Nanobody swaps against an MbcA/ParS/Xre family antitoxin from Vibrionaceae

Target sequence: MNIKHINHHISEMILDLFDGDMDMAEEWLCTPKCFLNNETPLDALTTSGGANRVVEAIQRIKRGDFS

Starting nanobody: QVQLVESGGGVVQPGRSLRLSCAASGSTSGILGMGWYRQAPGKQRELVASILILNGYTNYADSVKGRFTISRDNSKNTMYLQMNSLKPEDTAVYYCYAVELRRLGRGSADIYIYWGQGTQVTVSS

This is the structural model for those sequences.
Amino acid sequence: MNIKHINHHISEMILDLFDGDMDMAEEWLCTPKCFLNNETPLDALTTSGGANRVVEAIQRIKRGDFS
Amino acid sequence: QVQLVESGGGVVQPGRSLRLSCAASGSTSGILGMGWYRQAPGKQRELVASILILNGYTNYADSVKGRFTISRDNSKNTMYLQMNSLKPEDTAVYYCYAVELRRLGRGSADIYIYWGQGTQVTVSS
Repeated sequence: MNIKHINHHISEMILDLFDGDMDMAEEWLCTPKCFLNNETPLDALTTSGGANRVVEAIQRIKRGDFS
Repeated sequence: QVQLVESGGGVVQPGRSLRLSCAASGSTSGILGMGWYRQAPGKQRELVASILILNGYTNYADSVKGRFTISRDNSKNTMYLQMNSLKPEDTAVYYCYAVELRRLGRGSADIYIYWGQGTQVTVSS
């Protein structure tokens, strides 16, 4: 049985986006996103390329907090 | 911990059908979604289909839409992939996966991905 733990830093970024609200984090993870070609972040995290796009998206959302 | 066991692979002729199964056992309450990836020789692993536990929403790769159907039996913690109208390009090792959001307490969590060992599907005449 192969197990892959997602980088703890990525998990922290997702939770920080929602101020620790687990229900909001779950909903975000399970909602298809245009920037992922209509894949969910949950599915994207299964590859390193998709995980990188999820990190980039979180960073863009956080920068939007300045506007 | 979550264990995933795939079954149902085999050798079939083009145009025929196969049904893959993925049984999940262990501590499965935190699983948010499950699905299938495949990897053909010399190619990168690609997503085939996925299903969300919360609402049953499904997603499919364009190459399998209309031919493959993902489903889940909640009572048995088993996910299925019905593969109809199989083509030689569907030949690959098929891996089931599950994604868990594991709550650690005090508003903290981690994300785990579990992979099965894979089951071979070969479509040739």

The site had two parts. The binder's CDR3 and adjoining framework paired backbone to backbone with the target's N-terminal stretch at N2, K4 and I6. Side chains from all three CDRs covered a mostly helical target surface, where M22, C30, L42 and T46 lay among acidic residues such as E26 and D43. Numbering runs sequentially along each chain and follows no antibody scheme. All structures and effects on binding here were computed predictions, and none was measured.

1. The predicted binding call for Y97F with V99I was a gain. In CDR3, F97 gave up the tyrosine's hydrogen bond to target D43 and only grazed T46, while the larger I99 kept target L42 and also reached T46. Fuller nonpolar packing may have helped, though this mutant did not separate the swaps. Both entered the parent sequence, the best design so far.

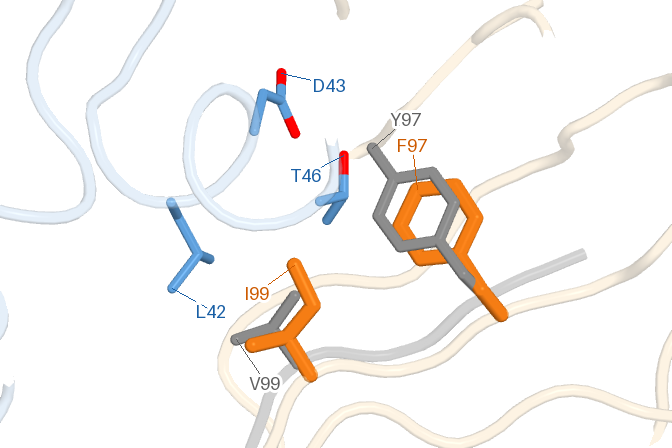
Y97F and V99I, with old side chains in gray, new ones in orange and target L42, D43 and T46 in blue. Here and below, any dashes link polar atoms that lie close in one sampled model; the text follows the consensus of the predictions, so the two can differ.

2. L32P made predicted binding weaker. The CDR1 leucine had rested against target E26 and L42, and the mutant could not be placed reliably. Proline has less reach and restricts the backbone, either of which could have disturbed the loop's fit.

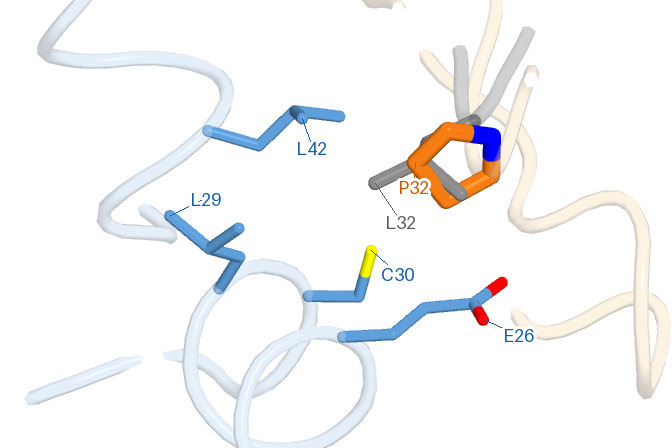
L32P beside target E26, L29, C30 and L42.

3. In modelled binding, L32Y was far inferior to the parent sequence. No trustworthy pose emerged, suggesting that the leucine's place against target E26 and L42 could not accommodate a bulky, rigid ring.

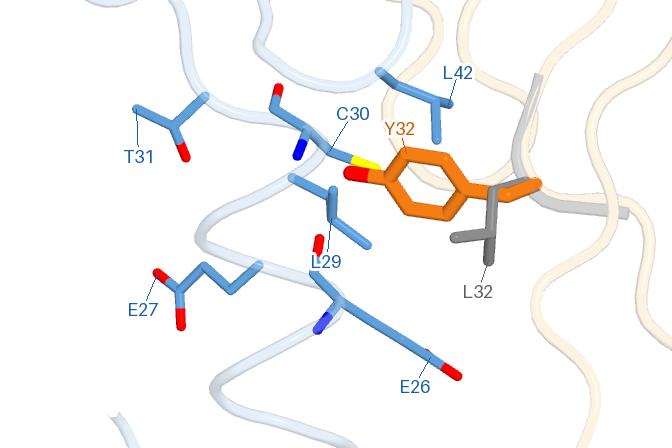
L32Y laid onto the parent pose, near target E26, C30 and L42.

4. The computed call for L54R was a gain in binding. The CDR2 leucine had made no lasting target contact, whereas arginine formed a salt bridge with target E27. A long, positive side chain plausibly suited this acidic helix face, and the swap was kept.

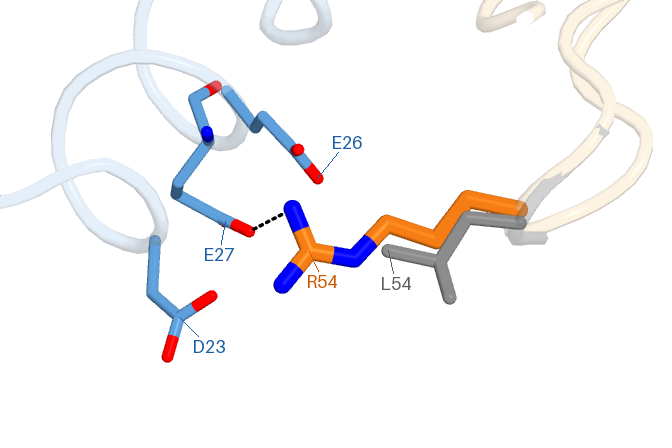
L54R with target D23, E26 and E27.

5. I99T with Y112G made predicted binding much weaker. In CDR3, I99 had covered target L42 and T46, and Y112 had lain against target I3 and H5. The mutant had no dependable pose. Added polarity at 99 or the lost ring and looser backbone at 112 could each have been responsible.

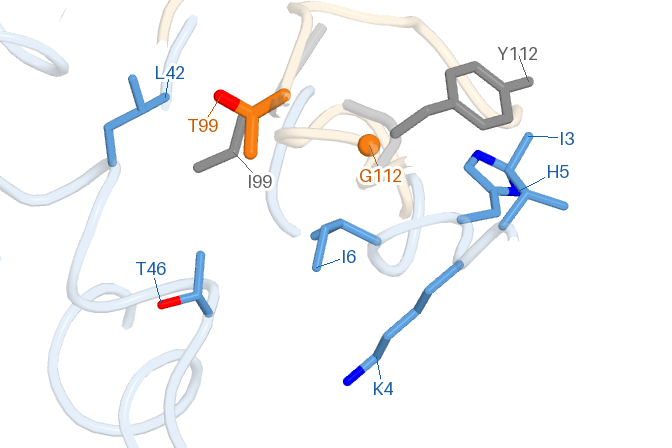
I99T and Y112G laid onto the parent pose, near target I3, H5, L42 and T46.

6. F97Y left the binder inferior to the parent sequence in predicted binding. Both rings touched target T46, but the restored tyrosine did not recover its hydrogen bond to D43. Contacts also shifted elsewhere, with binder A109 and I111 losing interactions with target S11. The hydroxyl may have been a burden without a partner, and the reversal suggested that F97 had contributed to the first mutant's gain.

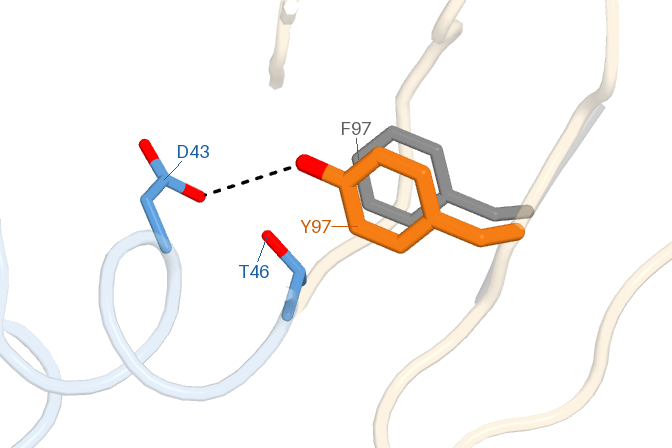
F97Y beside target D43 and T46.

7. The predicted binding call for D110R with I113L was a large loss. In CDR3, D110 had hydrogen-bonded to target H5 and H8, while I113 had paired with the backbone of target K4 and touched I6 and T46. No reliable complex was found. Charge reversal beside the histidines or loss of a strand-favoring, beta-branched residue could explain this.

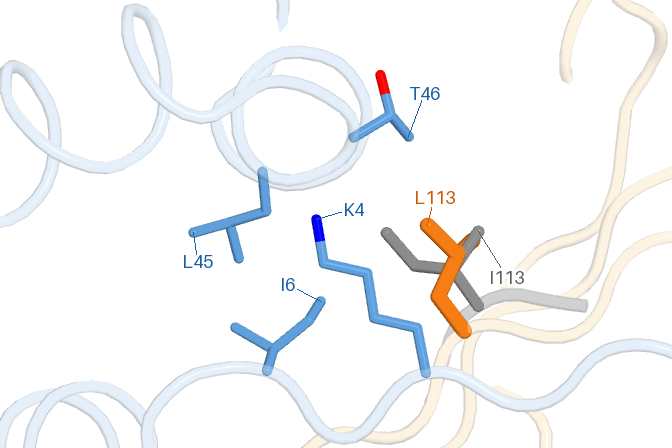
I113L among target K4, I6, L45 and T46.

8. F97L made computed binding much weaker. The phenyl ring had sat against target T46, and without it the pose became uncertain. Since tyrosine had cost less, this position appeared to need a flat aromatic ring more than hydrophobicity alone.

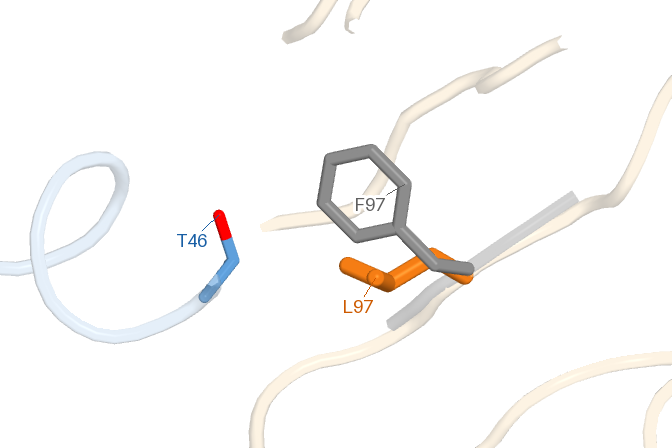
F97L next to target T46.

9. In expected binding, L32K was far inferior to the parent sequence. It put a charge where leucine had met target E26 and L42, and gave no credible pose. Any attraction to E26 apparently could not replace the leucine's nonpolar fit.

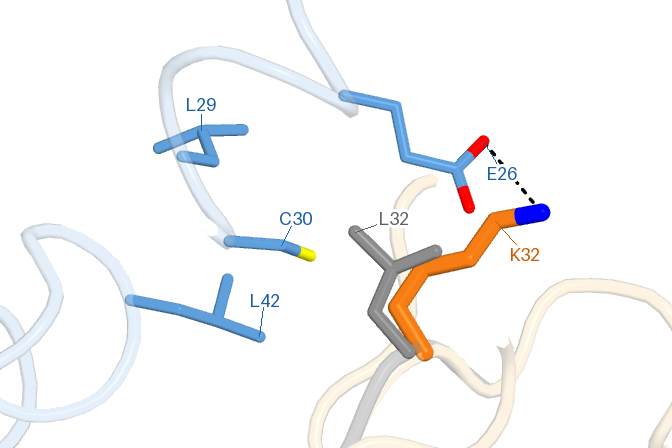
L32K beside target E26, L29, C30 and L42.

10. The modelled call for S50D with N59S was a large loss of binding. In CDR2, S50 had hydrogen-bonded to target D43, while N59 had only brushed target E39 and D43. The mutant could not be placed with confidence. Repulsion between the new aspartate and D43 was a likely cause, although neither swap was tested alone.

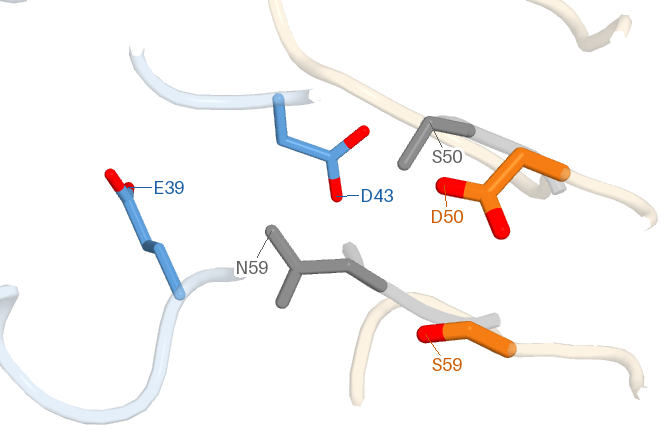
S50D and N59S with target E39 and D43.

11. L52T made predicted binding much stronger. Threonine touched target C30 as leucine had, so the local contact did not explain the gain. Elsewhere, binder Y37 gained a hydrogen bond to target T46, and binder R54 gained packing and a salt bridge with target E26. CDR2 may have settled differently against the helix. T52 joined the parent sequence.

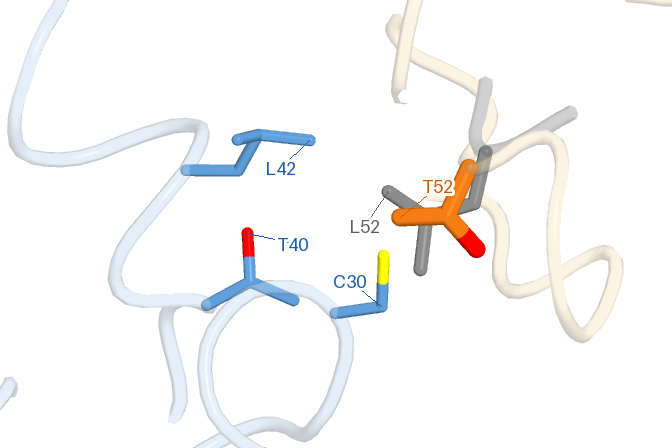
L52T near target C30, T40 and L42.

12. Y114W left the binder on par with the parent sequence in predicted binding. Either ring at this CDR3 position lay against target I3, and the larger one found no new partner. Tyrosine was retained.

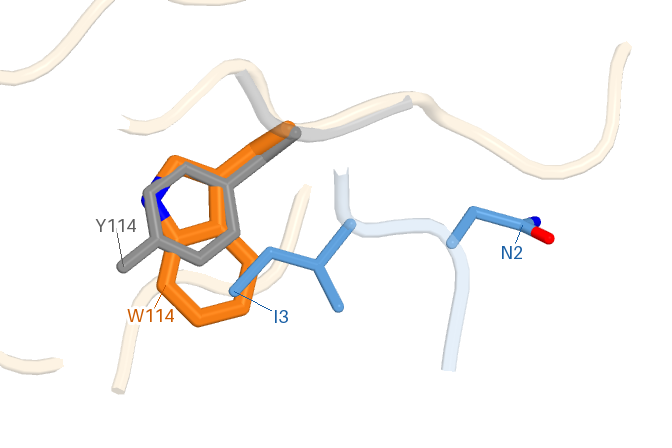
Y114W beside target N2 and I3.

13. The computed binding call for T52M was essentially no change. Methionine kept target C30 and extended to T40 and L42, while binder N59 lost a hydrogen bond to target D43. These effects may have cancelled, and small size alone evidently did not explain threonine's advantage over leucine. T52 stayed.

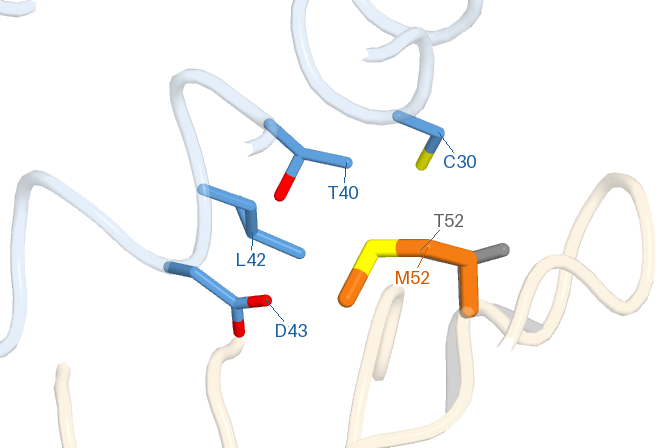
T52M with target C30, T40, L42 and D43.

14. L101N made modelled binding much weaker. The CDR3 leucine had leaned on target E26, and the mutant gave no reliable pose. Glutamate has a nonpolar stem, which leucine probably covered better than a polar amide could.

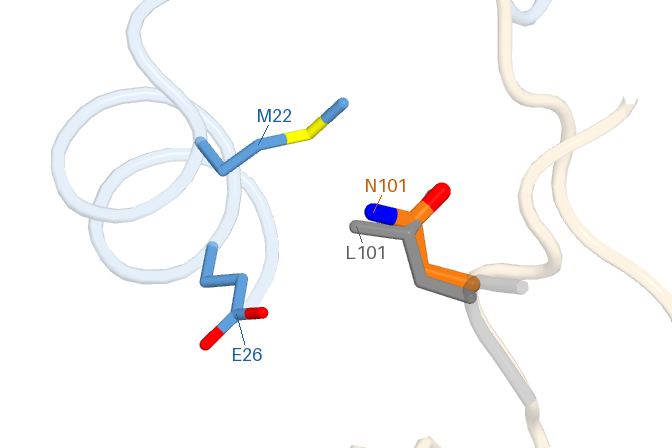
L101N laid onto the parent pose, near target M22 and E26.

15. In predicted binding, I111D was far inferior to the parent sequence. In CDR3, I111 had paired with the backbone of target I6 and tucked its side chain against I6, S11 and L45. The mutant's placement was uncertain, probably because burying a charge in that largely nonpolar spot was costly.

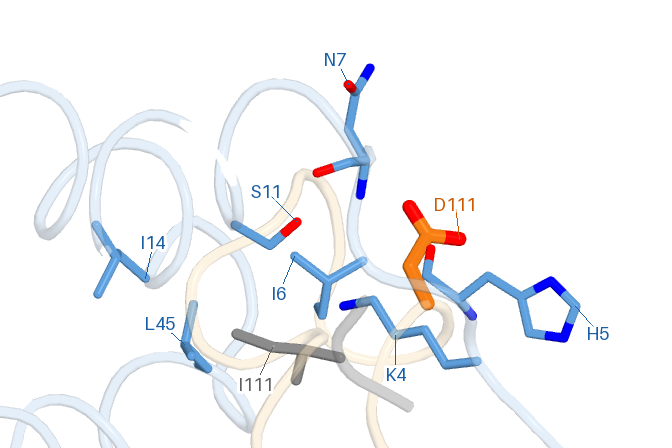
I111D laid onto the parent pose, near target I6, S11, I14 and L45.

16. The predicted binding call for R54I with D110E was about even. Position 54 traded salt bridges with target D23, E26 and E27 for packing against E26 and C30. Binder E110 kept the hydrogen bond to target H8, added one to H5 and lay against both. Binder L101 and S108 lost contacts with target E26 and E12, respectively. Gains may have offset losses, and neither swap was kept.

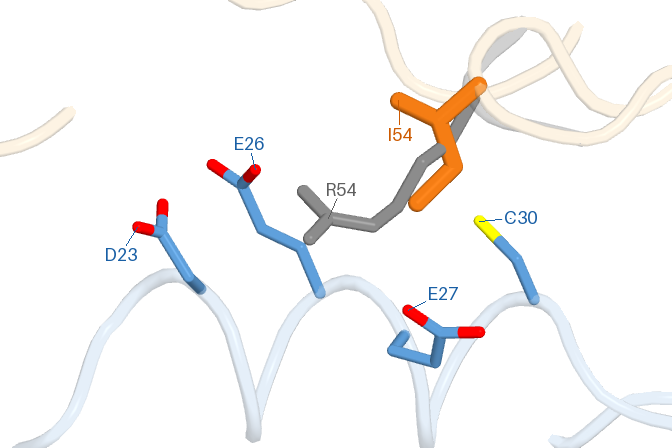
R54I with target D23, E26, E27 and C30.

17. I111Y made expected binding much weaker. No convincing pose replaced the isoleucine's fit against target I6, S11 and L45. Taken with I111D, this suggested a pocket that tolerated neither a large ring nor a charge.

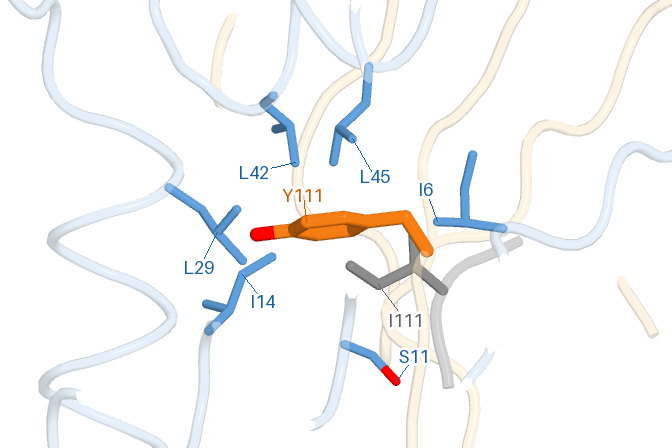
I111Y laid onto the parent pose, near target I6, S11, L29 and L45.

18. S108T was on par with the parent sequence in computed binding. The CDR3 serine's hydrogen bond to target E12 disappeared, and threonine only skimmed target L15 and M22. That bond seemed to matter little, and the swap was not adopted.

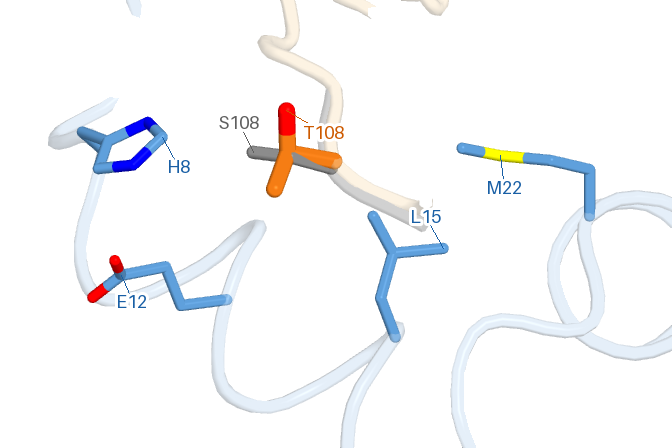
S108T near target H8, E12, L15 and M22.

19. The modelled binding call for S108K was no real change. Lysine lost the bond to target E12, formed no salt bridge in its place and just grazed M22, while binder D110 gained a hydrogen bond to target S11. The position appeared tolerant, and serine stayed.

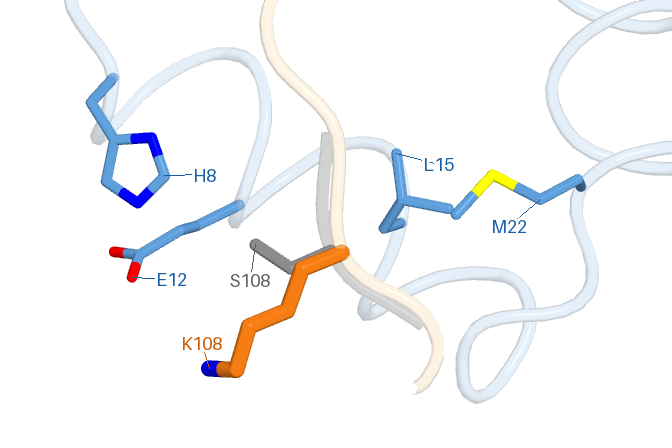
S108K near target H8, E12, L15 and M22.

The best design was mutant 11, which carried L52T, L54R, Y97F and V99I and was predicted to bind far better than the starting nanobody.

Final sequence: QVQLVESGGGVVQPGRSLRLSCAASGSTSGILGMGWYRQAPGKQRELVASITIRNGYTNYADSVKGRFTISRDNSKNTMYLQMNSLKPEDTAVYYCFAIELRRLGRGSADIYIYWGQGTQVTVSS

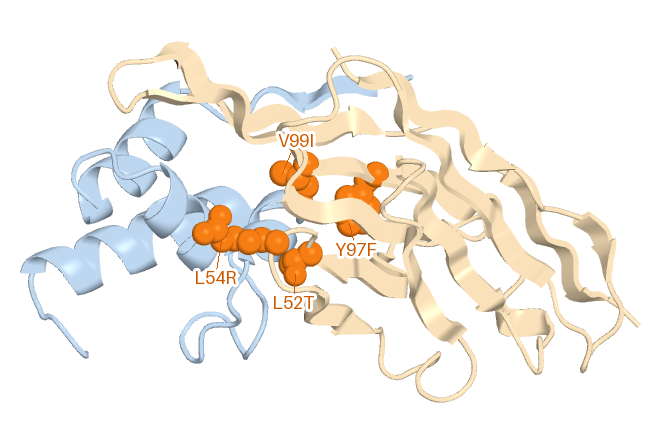
The final complex, with the target in pale blue, the binder in pale orange and the side chains that differ from the start as orange spheres.

The predictions favored a binder that paired its backbone at I111, I113 and W115 with the target's N-terminal stretch and set well-fitted nonpolar side chains against the helices. That meant isoleucine at binder position 111, leucine at 32 and 101, and phenylalanine at 97, accompanied by I99 over target L42 and T46. In CDR2 they favored threonine or methionine at 52 against target C30, and arginine at 54 facing the acidic helix, although I54 together with E110 did about as well. Binder position 108 had room for variation, and 114 accepted either aromatic residue tried.

The swaps to avoid, by these predictions, were proline, tyrosine or lysine at binder position 32, leucine or tyrosine at 97, asparagine at 101, and aspartate or tyrosine at 111. Paired swaps also cautioned, less firmly, against an acid facing target D43, a positive charge beside target H5 and H8, and stripping nonpolar surface from binder positions 99 and 112.